# Changing a nanobody against a Linum S-protein homolog

The target was an S-protein homolog from Linum: MTRSKPAVSQAKLLVTVTLATILFMARPTIQRTACVRNDLSDRILIVHCRSADDNLHAHLLDVKANISWSFNDNSELVRLTFFRCRLAVEDKRLSFNAYYQGTDIGGYDIEWSVRDDGVYLVTGDGNVESSPRQEWN

The starting nanobody, numbered sequentially along its chain, was: QVQLVESGGGLVQAGGSLRLSCAASGYTTSNDVMGWYRQAPGKERELVAGISDNGGSAYYADSVKGRFTISRDNAKNTVYLQMNSLKPEDTAVYYCAAYFIDDDFLLYWGQGTQVTVSS

Co-folded model of the target and the binder:
């Protein structure tokens, strides 16, 4: 599992006052995490996820294994951060957006459950959505 | 025009070793997942071992763990299966398979190579 590069806007130090009141204000970097878990009943999952800037490479996941990665949103207004994943199980294939900045799949801790009938979003309370976001082809 | 060509099969006595090779041509192979399947007479085809595009993730079936090693040389577009401590139950036709990431994980198969392990 490779780490994504942080997409960090530069901290802006505004020092126009006496040093008694300075402290440059470094912006906190809020790291996000995405996870794809193999919840298939009995098959190896092949997964490849990437963004425009980061290739996470393929992983062969046994049942109940996962990949997870951390990243930051791009600081540039014209280029939103997203990760797209491609999945294969034998000759079945599925592609989906695993993270998309500014949408309902743009949270801080995004978890996906890959099941025999498709890929499911796991909600923040730990419950799995009742329908898959994408089905197998 | 993707082609997968297996080699290295043959007849070997139990306890011996063989090294299978799978050379890919007609495509840039550094962006693929490759693996070895086998099929014995009267049995279903089974995945034996698989390896990720950069070699950082690998899978082995329980029946071959500790005896078989999958590896790849991306400069040669070739994947290897080193098979040690061979048993008669390893007798099968071995098939190379590849998922090409840039081709939406389209699956390609080689023609197969026979491995026969005698006691």
């Amino acid at each position: 599992m490779t780490r994504s590069k942080p997409a960090v806007s530069q901290a802006k130090l505004l020092v126009t006052v006496t040093l008694a009141t300075i402290l440059f204000m470094a912006r906190p970097t809020i790291q996000r995490t995405a996870c794809v878990r193999n919840d298939l009943s009995d098959r190896i999952l092949i997964v490849h996820c990437r963004s425009a800037d980061d290739n996470l490479h393929a992983h062969l996941l046994d049942v109940k294994a996962n990949i997870s990665w951390s990243f930051n949103d791009n600081s540039e207004l014209v280029r939103l951060t997203f990760f797209r994943c491609r999945l294969a199980v034998e000759d079945k294939r599925l592609s989906f957006n695993a993270y998309y900045q500014g949408t309902d799949i743009g949270g801080y801790d995004i978890e996906w459950s890959v099941r025999d009938d498709g890929v499911y979003l796991v909600t923040g309370d730990g419950n799995v959505e009742s329908s898959p976001r994408q089905e197998w082809n | 025009q993707v082609q997968l060509v297996e080699s290295g099969g043959g007849l070997v006595q139990a306890g011996g070793s063989l090294r299978l090779s799978c050379a890919a041509s007609g495509y840039t192979t550094s962006n693929d997942v490759m693996g070895w399947y086998r099929q014995a007479p009267g049995k279903e085809r089974e995945l034996v071992a698989g390896i990720s595009d950069n070699g950082g993730s690998a899978y082995y079936a329980d029946s071959v763990k500790g005896r078989f090693t999958i590896s790849r040389d991306n400069a040669k577009n070739t994947v290897y299966l080193q098979m040690n401590s061979l048993k008669p139950e390893d007798t099968a036709v071995y098939y190379c398979a590849a998922y090409f990431i840039d081709d939406d994980f389209l699956l390609y198969w080689g023609q197969g190579t026979q491995v026969t392990v005698s006691s």

All structures and outcomes here came from computer predictions, and none was measured.

## Candidate 1: G50A and I101V

Binder G50 in CDR2 only grazed target L60, while I101 in CDR3 rested against target H48. The pair was predicted to be damaging, and the starting design remained the current lead. Both replacements kept those contacts and binder N31 reached H48, but binder D53 lost its hydrogen bond to the backbone of target A58. That loss may have mattered, though it could not be traced to either change.

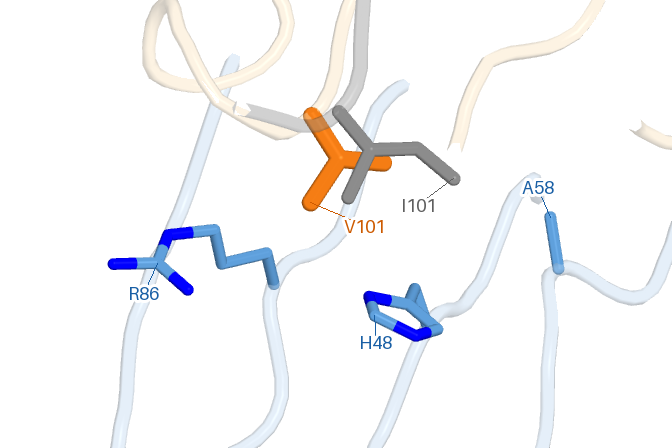
I101V near target H48, A58 and R86, with the old side chain gray, the new one orange and target residues blue. Each close-up shows one of several predicted models, with close polar atoms joined by dashes; the text follows the consensus of the predictions, so the two can differ.

## Candidate 2: D53T, S57Y and Y59I

In CDR2, D53 hydrogen-bonded to target H57 and the A58 backbone. Binder S57 met target H59 and bonded to the L60 backbone, and binder Y59 covered target I44 and L60. Replacing all three was predicted to be severely damaging. No reliable complex emerged, perhaps because so much of the loop's grip was disturbed at once.

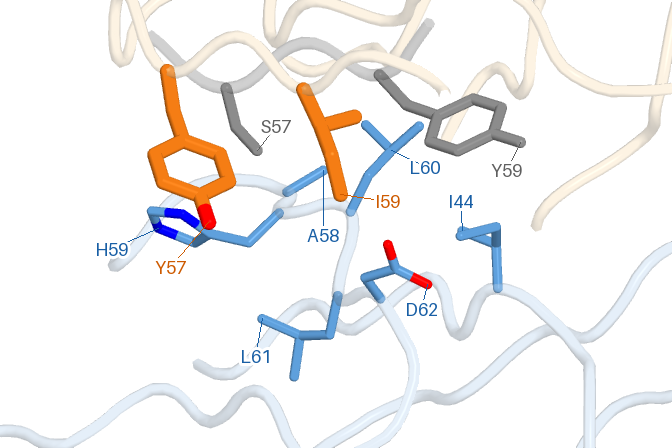
Y59I and S57Y near target I44, H59, L60 and D62.

## Candidate 3: D32S and I101L

Binder D32 in CDR1 had no lasting contact with the target, and I101 leaned on target H48. This combination was predicted to be advantageous and became the current lead. S32 also stayed clear, while L101 kept H48 and added a backbone hydrogen bond to target R86. Leucine branches farther from the main chain and may have let the loop settle closer, although removing the D32 charge could also have helped.

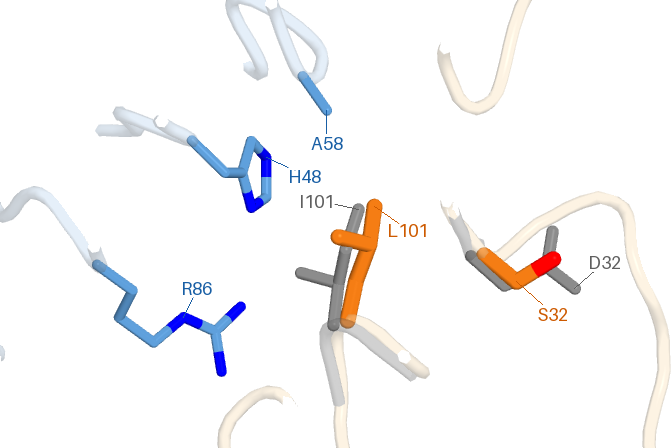
I101L and D32S, with target H48, A58 and R86.

## Candidate 4: D53M

This change addressed only binder D53, which lay against target H57 and hydrogen-bonded to it and to the A58 backbone. The prediction was severely damaging, with no dependable placement of the binder. Methionine has no equivalent of the carboxylate, so the aspartate's short polar links probably helped anchor CDR2.

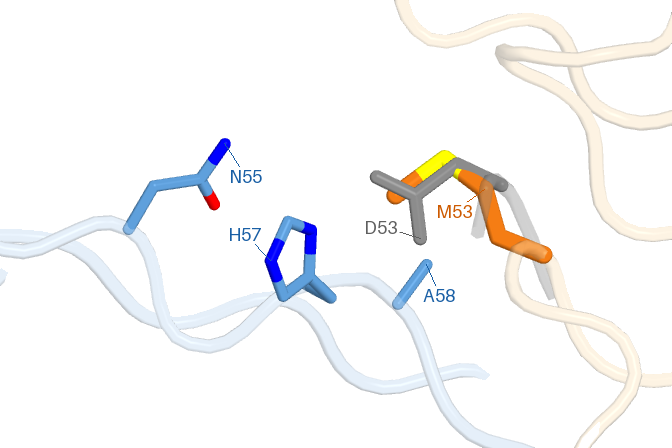
D53M beside target N55, H57 and A58.

## Candidate 5: L101F and F105N

Binder L101 touched target H48 and R86, and its CDR3 neighbor F105 nestled among target I46, H48, R86, L87, A88 and R93. Together the changes were predicted to be severely damaging. F101 kept the leucine's contacts and reached target A58, but N105 retained only R93, and binder S52 and S57 lost their hold. A small polar amide probably covered this broad patch poorly, though the bulkier F101 may have shared the blame.

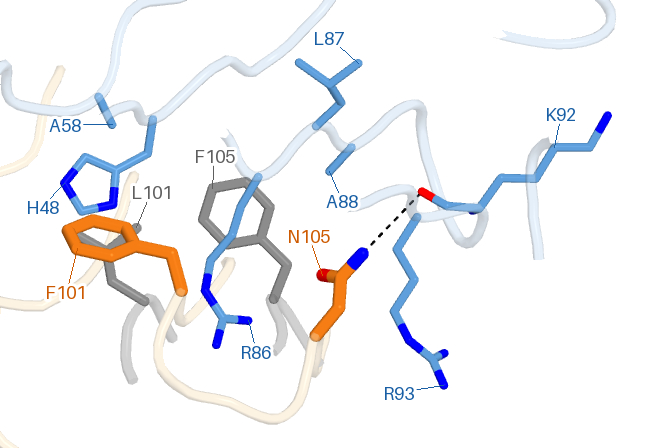
F105N and L101F among target H48, R86, L87, A88 and R93.

## Candidate 6: S57T, Y99V and L107I

Binder S57 held target H59 and L60. In CDR3, Y99 lay across target I46, A88 and E90, bonding to the E90 backbone, and L107 touched target D91. The set was predicted to be severely damaging and yielded no trustworthy pose. Valine has neither tyrosine's reach nor its hydroxyl, which offered one plausible cause among the three changes.

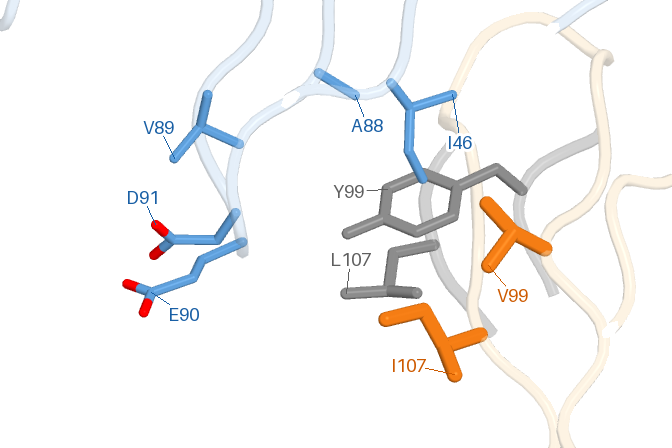
Y99V and L107I near target I46, A88, E90 and D91.

## Candidate 7: Y99W

Binder Y99, with its contacts to target I46, A88 and E90, was changed alone. Tryptophan was predicted to be advantageous and was carried into the current lead. It gave up A88 but kept I46, E90 and the hydrogen bond to the E90 backbone, while binder framework residue Y37 now met E90 too. The indole likely suited the site by offering a broader face while still being able to donate a hydrogen bond.

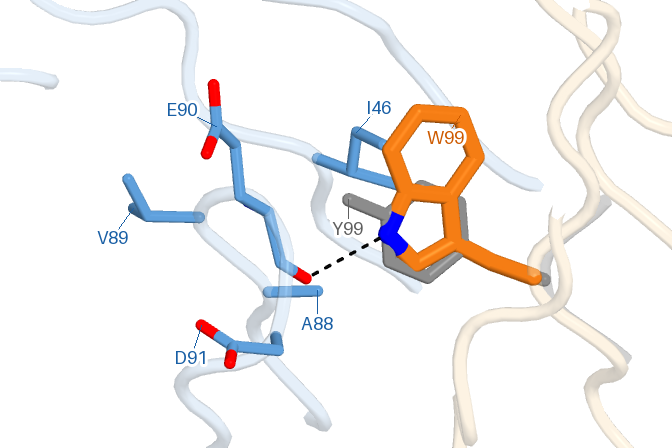
Y99W beside target I46, A88 and E90.

## Candidate 8: S57N

Binder S57 sat against target H59 and hydrogen-bonded to the L60 backbone. Asparagine was predicted to be tolerated, with no real gain, so serine stayed. N57 preserved both interactions, although binder S52 slipped off target A58. Another compact polar residue could apparently do the same job.

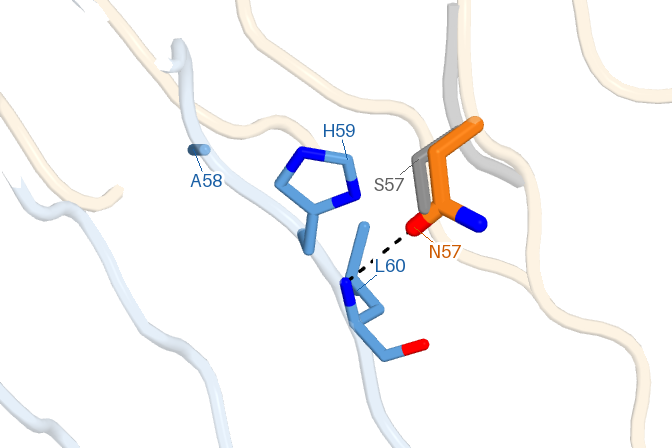
S57N alongside target A58, H59 and L60.

## Candidate 9: V33D, D53W and D104Q

Binder V33 in CDR1 touched target I46 and L60, D53 held target H57 and A58, and D104 in CDR3 bonded through its backbone to target R93. These changes were predicted to be severely damaging, and the model found no convincing complex. Losing D53 may have sufficed, as with D53M, and a charge against two hydrophobic residues was probably a further burden.

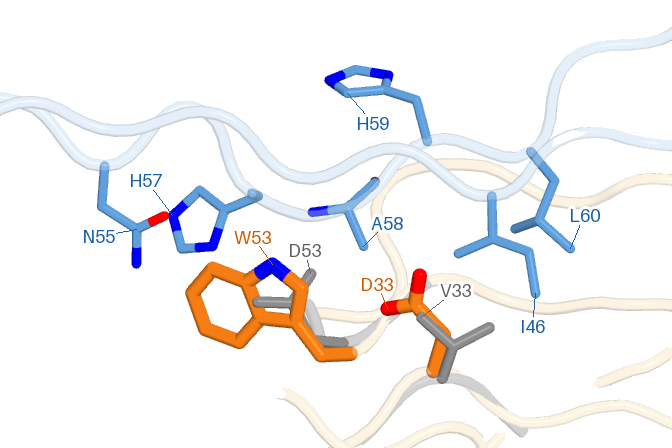
V33D and D53W laid onto the earlier design's pose, near target I46, H57, A58 and L60.

## Candidate 10: A58I, D104G and L106T

The binder's own A58, in CDR2, made no persistent contact. In CDR3, D104 had its backbone bond to target R93, which L106 only brushed. The trio was predicted to be advantageous and became the current lead. I58 remained out of contact and G104 merely skimmed target R86 and R93, but T106 hydrogen-bonded to R93 and binder F105 extended to target V47. A hydroxyl suits arginine, and glycine may have loosened the loop, but the contributions were not separated.

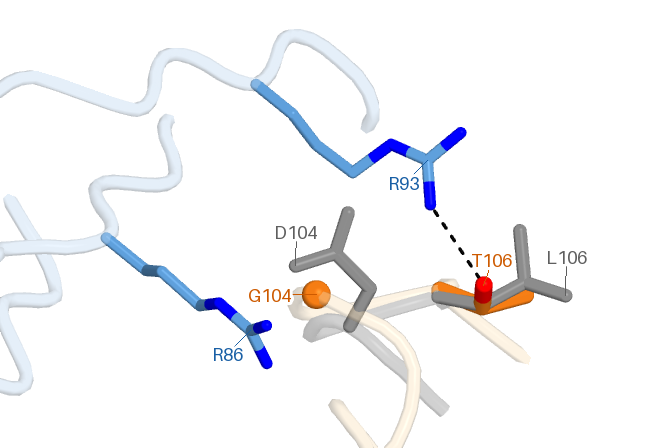
D104G and L106T near target R86 and R93, with the old binder laid onto the new pose.

## Candidate 11: S57Y

Binder S57 still contacted target H59 and the L60 backbone. On its own, tyrosine was predicted to be damaging. The ring stayed against H59, but the hydrogen bond disappeared. Serine and asparagine had both made that bond, suggesting that tyrosine held its polar group too far out.

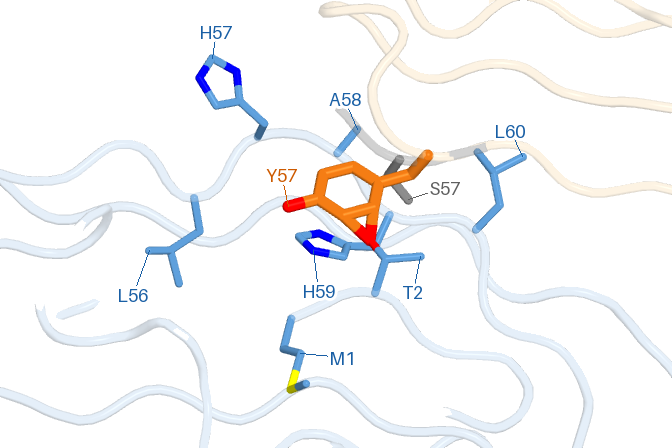
S57Y near target H57, A58, H59 and L60.

## Candidate 12: S57E, Y59F and D103E

Binder S57 engaged target H59 and L60, Y59 covered target I44 and L60, and D103 in CDR3 lightly touched target R86 and R93. Though two were conservative, the changes were predicted to be severely damaging. E57 kept the backbone bond and added one to H59. However, F59 lost L60, E103 only skimmed R93, and binder S52 and D53 eased away from target A58 and H57. The extra bond apparently could not offset a looser CDR2.

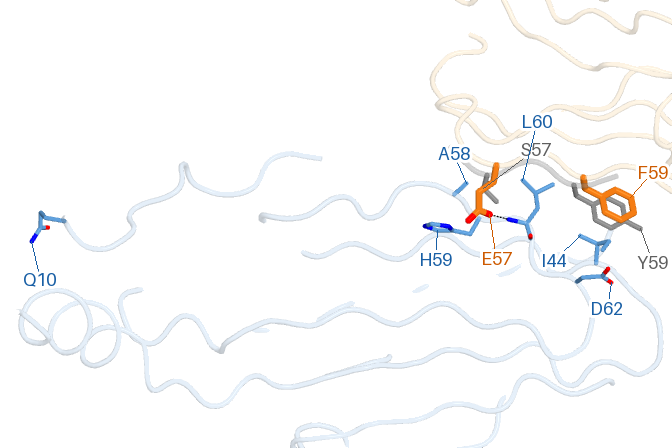
S57E and Y59F among target I44, H59, L60 and D62.

## Candidate 13: I51D and S52T

In CDR2, I51 had only a glancing contact with target L60, and S52 rested on target A58. The prediction for this pair was severely damaging. T52 bonded to the A58 backbone and touched target H59 and L60, and binder E44 formed a salt bridge with target R43, yet binder D53 lost all its contacts. Threonine may have displaced it, or a charge at the usually inward-facing position 51 may have distorted the loop.

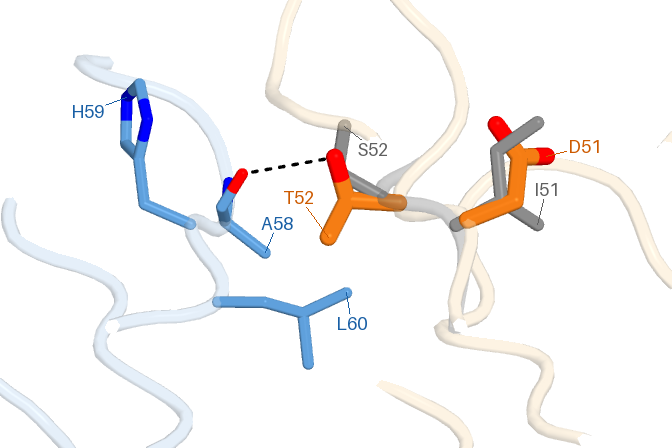
S52T and I51D beside target A58, H59 and L60.

## Candidate 14: F105Y

Binder F105 now spanned target I46, V47, H48, R86, L87, A88 and R93. Adding a hydroxyl was predicted to be tolerated, leaving the current lead in place. Y105 touched only H48 and R86 and hydrogen-bonded to H48. Binder L101 lost its contacts, while the backbone of binder D103 bonded to R93. The new polar links may have roughly repaid the lost packing.

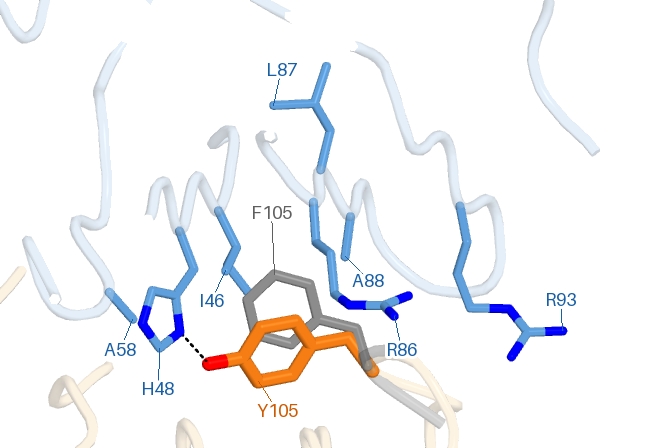
F105Y among target I46, H48, R86, L87, A88 and R93.

## Candidate 15: Y59W and F105L

Binder Y59 lay over target I44 and L60, and F105 occupied the patch around target I46 and A88. The pair was predicted to be tolerated and was not adopted. W59 kept its partners and added a hydrogen bond to target D62. L105 held I46, R86, L87 and A88, though binder L101 lost its bond to R86. Leucine seemed an adequate hydrophobic substitute, unless a gain at 59 masked its cost.

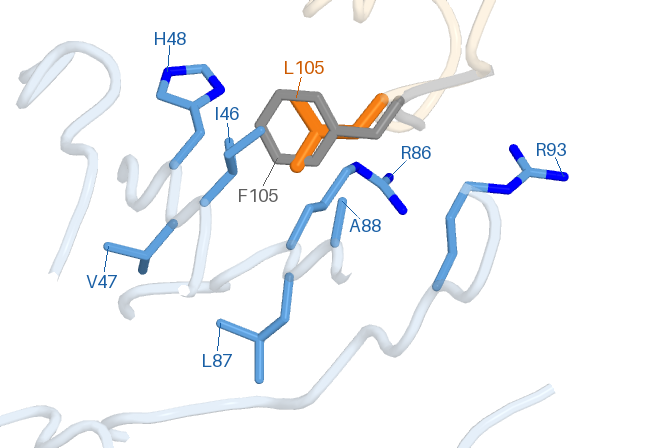
F105L near target I46, H48, R86, L87 and A88.

## Candidate 16: F100E and T106Y

In CDR3, F100 had no consistent target contact, while T106 hydrogen-bonded to target R93. These changes too were predicted to be tolerated, and the current lead stood. E100 stayed off the target and Y106 only grazed R93, but the backbone of binder D103 bonded to that arginine. R93 seemed able to accept different partners along the loop.

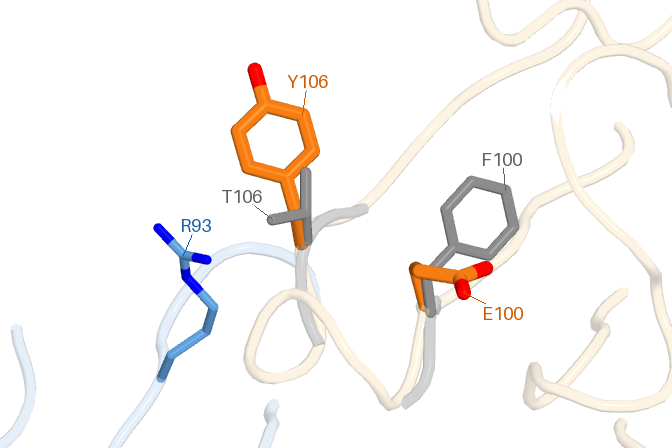
T106Y and F100E, with target R93.

## Candidate 17: V33I and F105Y

Binder V33 sat against target I46 and L60, and F105 filled its patch beside target H48. The combination was predicted to be damaging. Y105 made the same contacts as before, while I33 additionally reached target A58, and binder D53 lost its packing against target H57 and its bond to A58. Since F105Y alone had been neutral, the larger isoleucine was the likelier cause, perhaps by crowding CDR2.

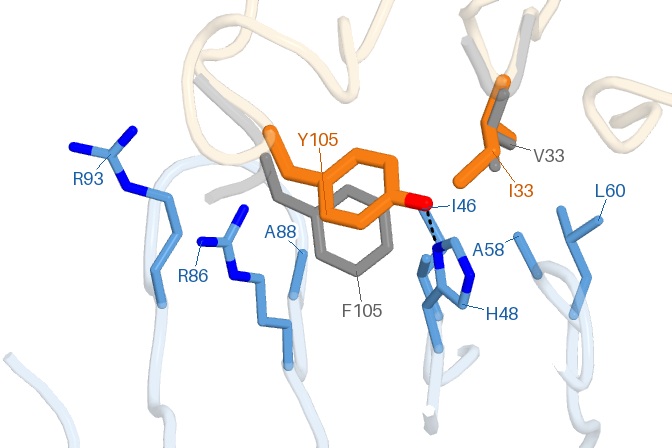
F105Y and V33I among target I46, H48, A58, L60 and R86.

## Candidate 18: I51R and D53Y

Binder I51 lay at the fringe of target L60, and D53 bonded to target H57 and A58. The pair was predicted to be severely damaging. R51 still only brushed L60, Y53 held nothing consistently, and binder L101 and F105 lost some contacts. The E44 salt bridge to target R43 reappeared without rescuing the design. Losing D53 again offered a likely explanation, though R51 may have contributed.

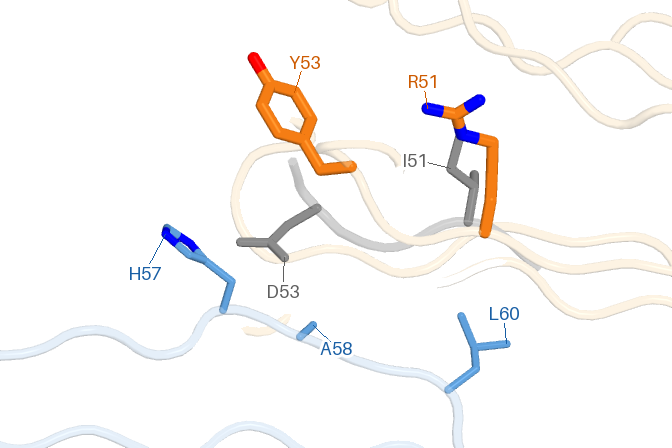
D53Y and I51R near target H57, A58 and L60.

## What this target wanted from a binder

The best design was candidate 10, which carried D32S, A58I, Y99W, I101L, D104G and L106T. It was predicted to be far better than the start, with a confidently modelled interface.

Its sequence was: QVQLVESGGGLVQAGGSLRLSCAASGYTTSNSVMGWYRQAPGKERELVAGISDNGGSIYYADSVKGRFTISRDNAKNTVYLQMNSLKPEDTAVYYCAAWFLDDGFTLYWGQGTQVTVSS

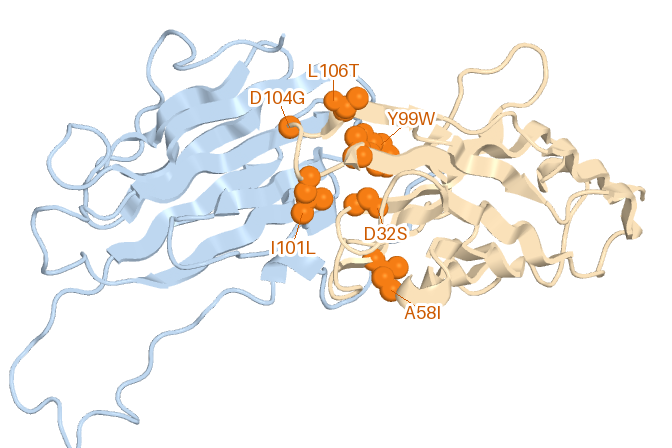
The final complex, with the target pale blue, the binder pale orange and side chains that differ from the start as orange spheres.

In CDR2, the predictions favored aspartate at 53 for target H57 and the A58 backbone, and serine or asparagine at 57 for the L60 backbone. Binder V33, L47 and an aromatic residue at 59 covered the target's hydrophobic I44, I46 and L60.

In CDR3, they favored tryptophan at 99 against target I46 and E90, with framework Y37 and a salt bridge from binder R45 also holding E90. The preferred design had leucine at 101 beside target H48 and R86, and phenylalanine on the patch under 105, where tyrosine also served, as did leucine alongside Y59W. Target R93 took a hydrogen bond from either T106 or the loop's backbone.

The predictions argued against replacing D53 or putting tyrosine at 57. Less certainly, because these came with other changes, they disfavored a charge at 33 or 51, extra bulk at 33, and small residues at 99 or 105. Above all, they favored preserving the hold of binder D53, since new contacts elsewhere did not make up for losing it.